Interviewer: The target is a thioesterase domain-containing protein from Flavobacteriales: MSINRTRTFSWEDPNKTLEEAKKLNGYEFLMQVLEGNLPMAPIQETISSRVVSVEKGQVIFELKGEEFHYNPIGSVHGGIISTVLDSAIGCSLLSTLEIGESFTSLDLKVNFLRRITADTPPLTTKTKIIHKGRTTAYLECELLDAEGKLYAHAVSNCMIFR

The starting minibinder is: GRKRLEDIVLRAIRARAINDAGERVEFRSVLRLSKDDSEEVAKEKGEREAAKFAEELRKVLKENNVSSPVPVYVYLGDAIEPQMVEPPS

Predicted complex (target, then binder):
Amino acid sequence: MSINRTRTFSWEDPNKTLEEAKKLNGYEFLMQVLEGNLPMAPIQETISSRVVSVEKGQVIFELKGEEFHYNPIGSVHGGIISTVLDSAIGCSLLSTLEIGESFTSLDLKVNFLRRITADTPPLTTKTKIIHKGRTTAYLECELLDAEGKLYAHAVSNCMIFR
Amino acid sequence: GRKRLEDIVLRAIRARAINDAGERVEFRSVLRLSKDDSEEVAKEKGEREAAKFAEELRKVLKENNVSSPVPVYVYLGDAIEPQMVEPPS
């Protein structure tokens, strides 16, 4: 009988987090998450990704490749990479929004440029708000190592609601 | 004047270890900066806090059954090269 890998994680009731989040602008909410005063979004537990920096307009996520991220051929699944880039884009936009404003992603295009494995050092996102208008925003995000090597790149159009 | 929340930048200091039973153990702290800090000041603060974090980490590695060296990362926007922390004998 083979020995299986096991991974366990938990999350708090997201509706309770949402109630607290409504009292804060996006920047304040994300600061509370990084400080540990509010839980991160459950998706971050699911994929084991973490917010590692909060600044208005730039929220940085870490991706450390793990065995449980693997596609069938032994590298981090493109869906995992896409989720991290989407999170960084969305949270960076959110950090510029006021109480009562919300957003949604309209698209996400990802280019996978360099393999990621469990041996790859932690990677971080770098987001650029290319354009933020009254109702639409266009963002770009890179996934980089400490030497600035580019592992993945994404662009996304978002809509802002008031 | 009073410091605004928007003038604060938070950065993570993180370590990941695998204990002797093969379980993942994470350690972290938060570095608080002003967006007005120069790159040099931010680096100095980061190095100082990383050194404090590493000293505290060394104290708890035995309690958490970690016997292998542990990399410590300071996230100052871009990741800094890890500082390795040895468990005590």
């Amino acid at each position: 009988m083979s020995i299986n890998r096991t991974r366990t994680f938990s999350w708090e009731d997201p509706n309770k987090t949402l109630e607290e989040a409504k009292k804060l602008n996006g920047y304040e909410f994300l600061m509370q998450v990084l400080e540990g005063n509010l839980p991160m979004a459950p998706i971050q537990e699911t994929i084991s990704s973490r917010v590692v920096s909060v600044e208005k307009g730039q929220v940085i996520f870490e991706l450390k490749g793990e065995e449980f991220h693997y596609n069938p051929i032994g590298s981090v699944h493109g869906g995992i990479i896409s989720t991290v880039l989407d999170s960084a884009i969305g949270c960076s936009l959110l950090s510029t929004l006021e109480i009562g404003e919300s957003f949604t992603s309209l698209d996400l295009k990802v280019n996978f440029l360099r393999r990621i494995t469990a041996d790859t050092p932690p990677l971080t996102t770098k987001t650029k708000i290319i354009h933020k208008g009254r109702t639409t925003a266009y963002l770009e995000c890179e996934l980089l190592d400490a030497e600035g090597k580019l592992y993945a790149h994404a662009v996304s159009n978002c809509m802002i609601f008031r | 004047g009073r410091k605004r929340l928007e003038d604060i930048v938070l950065r993570a200091i993180r370590a990941r270890a695998i204990n002797d039973a093969g379980e993942r153990v994470e350690f972290r702290s938060v570095l608080r900066l002003s967006k007005d800090d120069s790159e040099e000041v931010a680096k100095e603060k980061g190095e100082r806090e990383a050194a404090k974090f590493a000293e505290e980490l060394r104290k708890v590695l035995k309690e958490n059954n970690v016997s292998s060296p542990v990399p410590v990362y300071v996230y100052l926007g871009d990741a800094i090269e890890p500082q390795m922390v040895e468990p005590p004998s």

Where do they meet?

Designer: The binder's first strand pairs with the target's strand at Val52 to Val54. Nearby lie the target's helical Tyr27, Met31, Leu34 and Glu35, and a sheet surface bearing Glu62 and Thr124. All structures and binding effects here are predictions, with no binder made or assayed.

Interviewer: What does the binder swap Asp7Glu do?

Designer: Asp7, in the first helix, grazes target Tyr27. Predicted affinity is essentially unchanged, so the parent sequence, our running best, stays. Glu7 makes no lasting contact, suggesting this position contributes little.

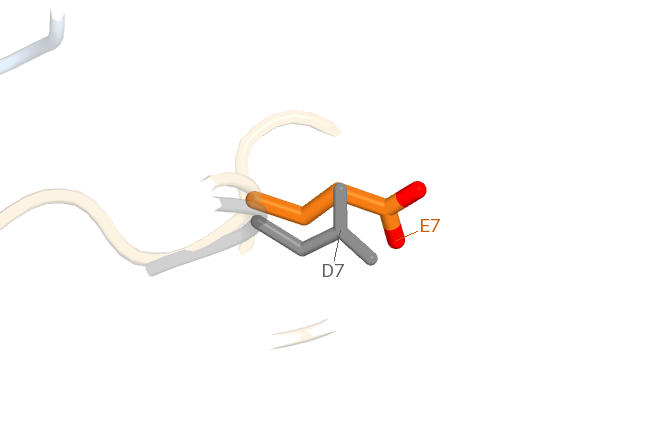
Asp7Glu, with no target residue close enough to draw; close-ups show old side chains gray, new ones orange and target residues blue. Here and below, any dashes link polar atoms that lie close in one sampled model; the text counts only contacts that most of the models share.

Interviewer: And Arg16Gln, in the first strand?

Designer: Arg16 forms a salt bridge with target Glu62 and leans against target Lys64. Predicted affinity falls. The variant cannot be placed reliably, so lost charge pairing is only a plausible explanation.

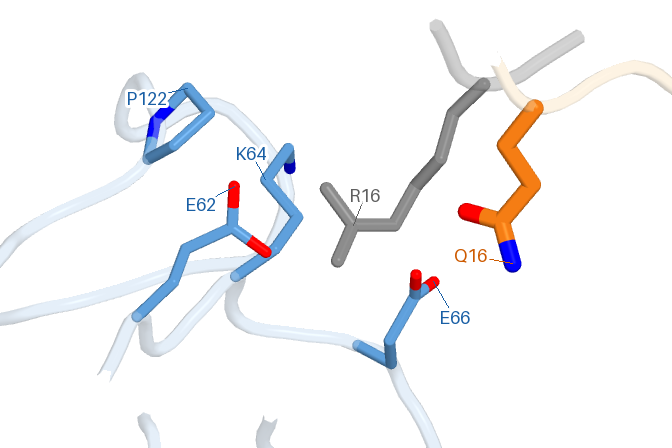
Arg16Gln with target Glu62, Lys64, Glu66 and Pro122.

Interviewer: What about Arg11Ala with Arg28Leu?

Designer: Arg11 hydrogen-bonds to target Ser53 and pairs with target Glu55, while Arg28, on the second strand, bonds to target Leu34's backbone. The predicted loss is large, and no dependable binding arrangement emerges. Neither new side chain can make those polar contacts, but the blame cannot be divided.

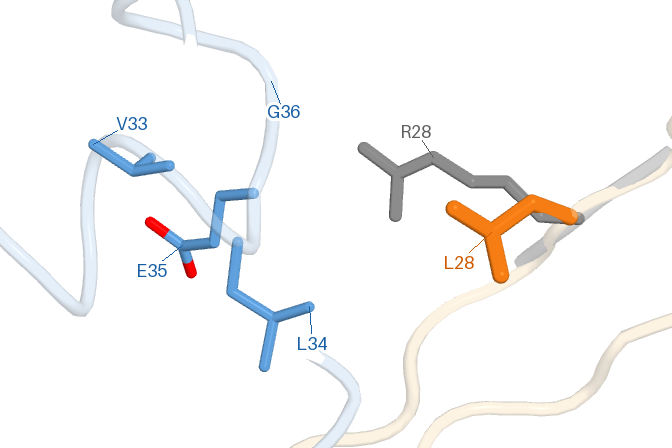
Arg28Leu, overlaid on the parent's pose, with target Leu34 and Glu35.

Interviewer: How does Arg11Tyr fare alone?

Designer: It replaces the same arginine beside target Ser53 and Glu55. Predicted affinity falls sharply. The binder's placement is again uncertain; perhaps a rigid aromatic ring fits poorly here.

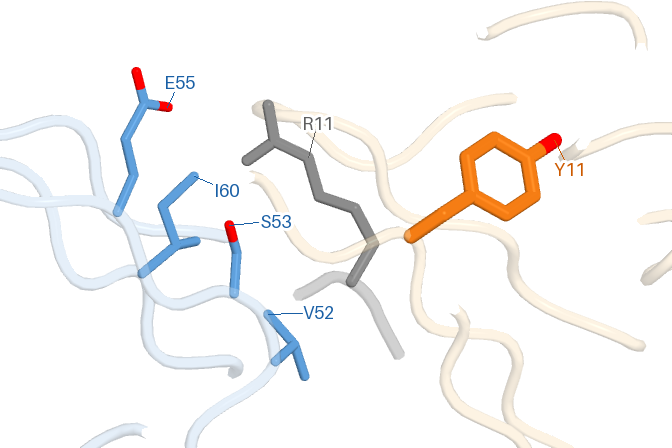
Arg11Tyr, overlaid on the parent's pose, with target Ser53, Glu55 and Ile60.

Interviewer: What happens with Ala50Gly?

Designer: Ala50, in the second helix, has no stable contact with the target. The swap is expected to help and enters the parent sequence. Gly50 has none either, so contacts don't explain the gain.

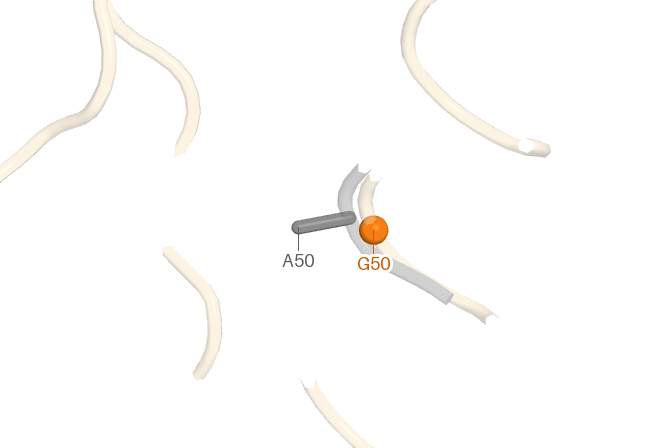
Ala50Gly, with no target residue close enough to draw.

Interviewer: And Tyr73Leu, in the third strand?

Designer: Tyr73 rests against target Pro122. This round brings a predicted loss. Leucine still reaches the proline, but binder Arg11 loses its hydrogen bond to target Ser53, and binder Arg24 its salt bridge to target Glu66. The broader ring may seat the sheet better.

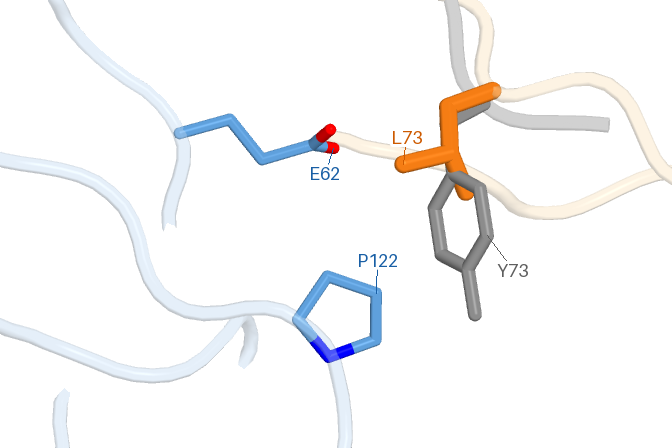
Tyr73Leu with target Glu62 and Pro122.

Interviewer: What does Glu6Val do?

Designer: Glu6, in the first helix, forms a salt bridge with target Lys56. The swap is expected to hurt. Valine only brushes target Tyr27, and binder Leu10 loses its backbone bond to target Ser53. The charge pair probably helps anchor this end.

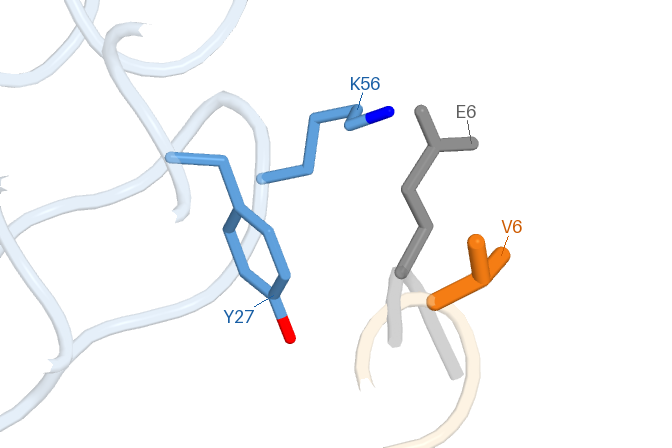
Glu6Val with target Tyr27 and Lys56.

Interviewer: How about Arg24Lys with Asp78Asn?

Designer: Arg24, on the second strand, pairs with target Glu66; Asp78, in a loop, has no consistent partner. Predicted affinity rises, and both swaps carry forward. Lys24 keeps the salt bridge, while Asn78 hydrogen-bonds to the target's Thr124 and the backbone of its Thr125. An amide can donate hydrogen bonds where aspartate cannot, which may matter, though this round isolates neither swap.

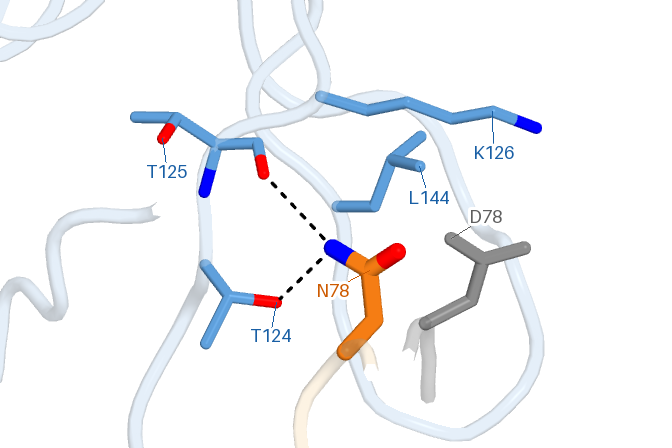
Asp78Asn with target Thr124, Thr125 and Lys126.

Interviewer: And Val9Ile, Arg11Ile and Ala79Phe together?

Designer: Val9 touches target Glu55, Arg11 engages target Ser53 and Glu55, and Ala79's backbone bonds to target Thr124. Predicted affinity holds about level, so the parent sequence stays. Ile9 keeps its contact, Ile11 only skims the target, and Phe79 meets target Ala146. Arginine is evidently replaceable in this combination: isoleucine may suit the strand, or the other swaps may compensate.

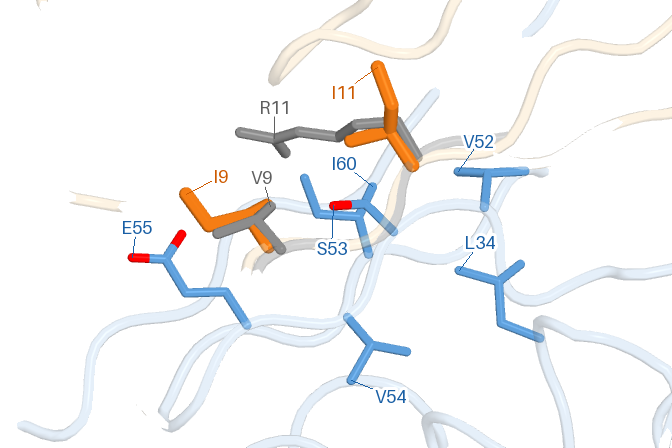
Arg11Ile and Val9Ile with target Leu34, Val52, Ser53 and Glu55.

Interviewer: What comes of Ile8Thr, Arg28Gln and Glu81Leu?

Designer: Ile8 touches target Met31 and bonds through its backbone to target Tyr27. Arg28 bonds to target Leu34's backbone, and Glu81 grazes target Ala146. There is a predicted gain, and all three join the parent sequence. Thr8 keeps both contacts, Gln28 merely brushes Leu34, and Leu81 has no regular partner. Elsewhere, binder Glu26 pairs with target Arg50 and binder Ile80 settles against target Ala146. The benefit may therefore be indirect, and no single swap earns the credit.

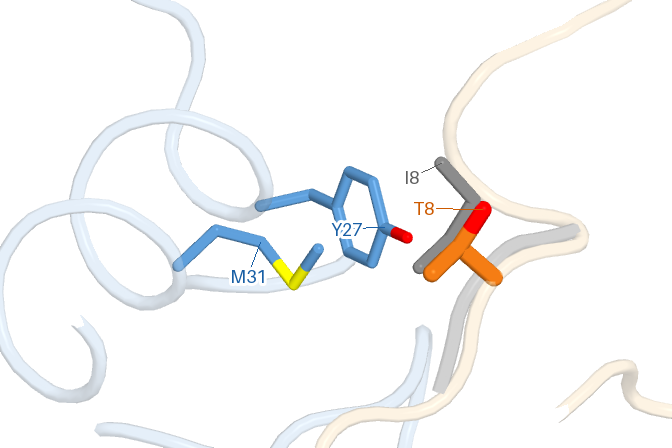
Ile8Thr with target Tyr27 and Met31.

Interviewer: What about Leu5Ala, Leu10Trp and Asn78Leu?

Designer: Leu5's backbone bonds to target Tyr27. Leu10 nestles among the target's Met31, Leu34 and Glu35, and Asn78 engages its Thr124 to Lys126. Predicted affinity falls steeply. Ala5 loses the Tyr27 bond, Trp10 keeps the helix contacts but loses a backbone bond to target Ser53, and Leu78 retains only contact with Lys126. These missing hydrogen bonds could each contribute.

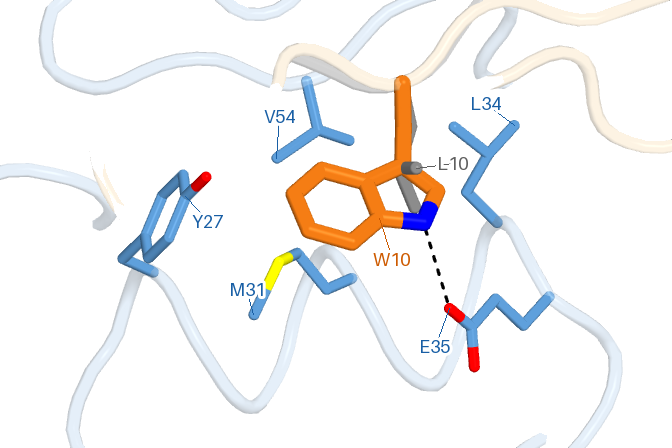
Leu10Trp with target Met31, Leu34, Glu35 and Val54.

Interviewer: And Asn78Asp by itself?

Designer: Asn78 hydrogen-bonds to the target's Thr124 and Thr125 and lies against its Lys126. Restoring aspartate gives a predicted loss. Asp78 gains a salt bridge to Lys126 but gives up both hydrogen bonds, suggesting they are worth more than that charge pair.

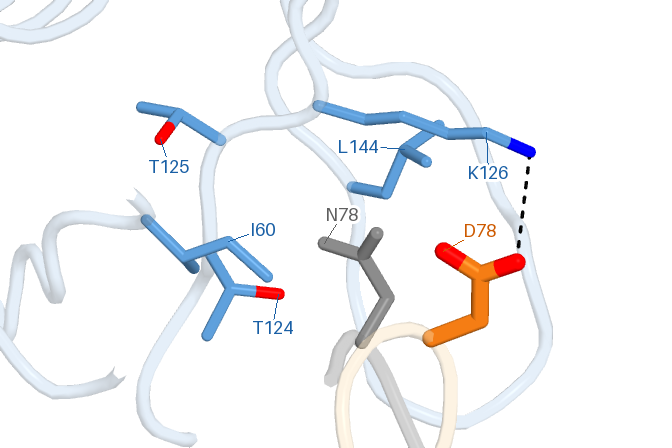
Asn78Asp with target Thr124, Thr125 and Lys126.

Interviewer: How does Val25Leu turn out?

Designer: Val25, in the second strand, makes no persistent target contact. Predicted affinity rises, and the swap is kept. Leu25 also stays off the target, but binder Gln28 now bonds to target Leu34's backbone, perhaps through a small shift of the strand.

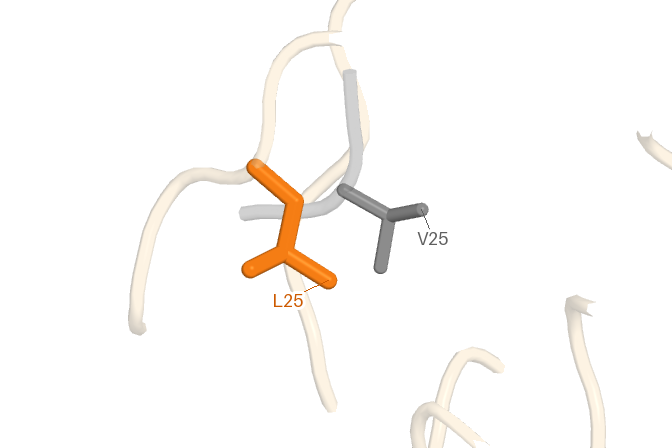
Val25Leu, with no target residue close enough to draw.

Interviewer: What of Glu6Asp, Arg14Lys and Tyr75Leu?

Designer: Glu6 pairs with target Lys56, and Arg14 with target Glu62 while lying against target Arg50. Tyr75 covers the target's Val52, Glu62 and Thr124, hydrogen-bonding to that glutamate. The combination is expected to hurt badly. Asp6 and Lys14 keep their salt bridges, but Leu75 reaches only Val52. Binder Glu26 also lets go of target Arg50, and binder Asn78 of target Thr124. Losing tyrosine's reach and hydroxyl is a plausible cause, though it isn't isolated.

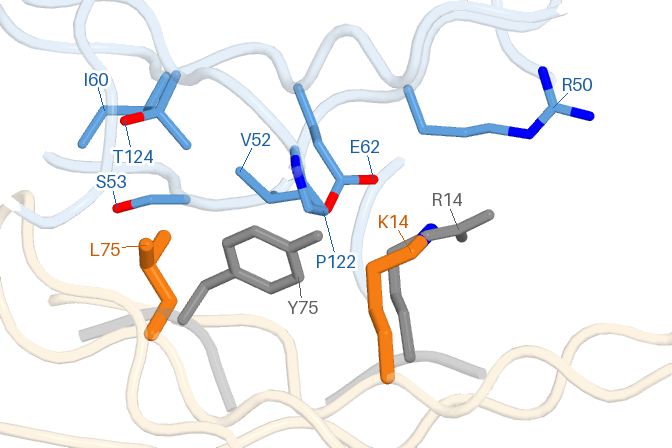
Tyr75Leu and Arg14Lys with target Arg50, Val52, Glu62 and Thr124.

Interviewer: And Leu10Asn with Lys24Asn?

Designer: Leu10 sits against the target's Met31, Leu34 and Glu35, and Lys24 pairs with its Glu66. The result is a predicted loss. Asn10 hydrogen-bonds to Glu35 but puts a polar group beside the two greasy residues, while Asn24 loses the salt bridge and just grazes target Thr6. Either change could be responsible.

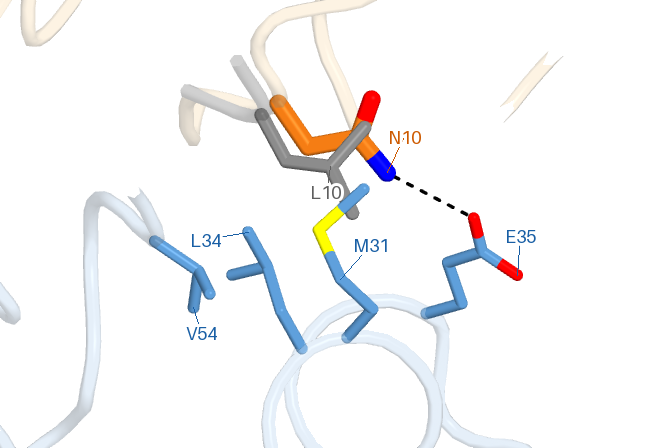
Leu10Asn with target Met31, Leu34, Glu35 and Val54.

Interviewer: Which design comes out best?

Designer: The one carrying Ile8Thr, Arg24Lys, Val25Leu, Arg28Gln, Ala50Gly, Asp78Asn and Glu81Leu. It shows a large predicted gain over the start, with a confidently modelled interface: GRKRLEDTVLRAIRARAINDAGEKLEFQSVLRLSKDDSEEVAKEKGEREGAKFAEELRKVLKENNVSSPVPVYVYLGNAILPQMVEPPS

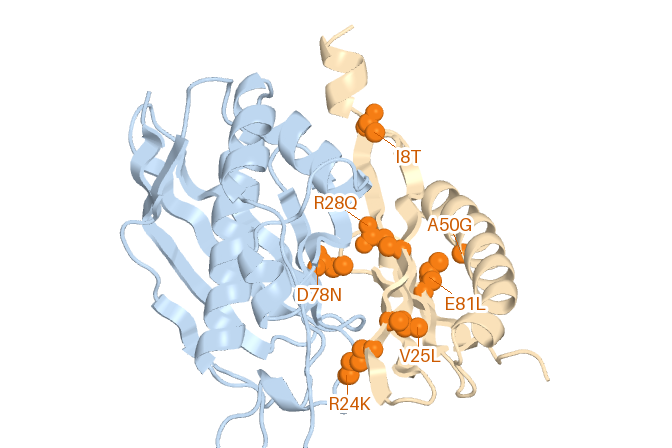
The final complex, with the target pale blue, the binder pale orange and changed side chains as orange spheres.

Interviewer: What does this target want from a binder?

Designer: The predictions favor backbone pairing from binder Leu10 and Ala12 to target Val54 and Val52, with leucine's side chain against the target helix. They favor tyrosines at binder positions 73 and 75, over target Pro122 and Glu62, and an amide at 78 for target Thr124 and Thr125. Complementary charges surround these: binder Glu6 for target Lys56, binder Arg14 and Arg16 for target Glu62, and binder Lys24 for target Glu66.

In the binder, they argue against valine at 6, tyrosine at 11, glutamine at 16, leucine at 73 and aspartate at 78. Tryptophan or asparagine at 10, alanine at 11 and leucine at 75 also look unfavorable, though that evidence comes only from combined swaps. Positions off the interface deserve attention too, since binder Leu25 and Gly50 each raise predicted affinity.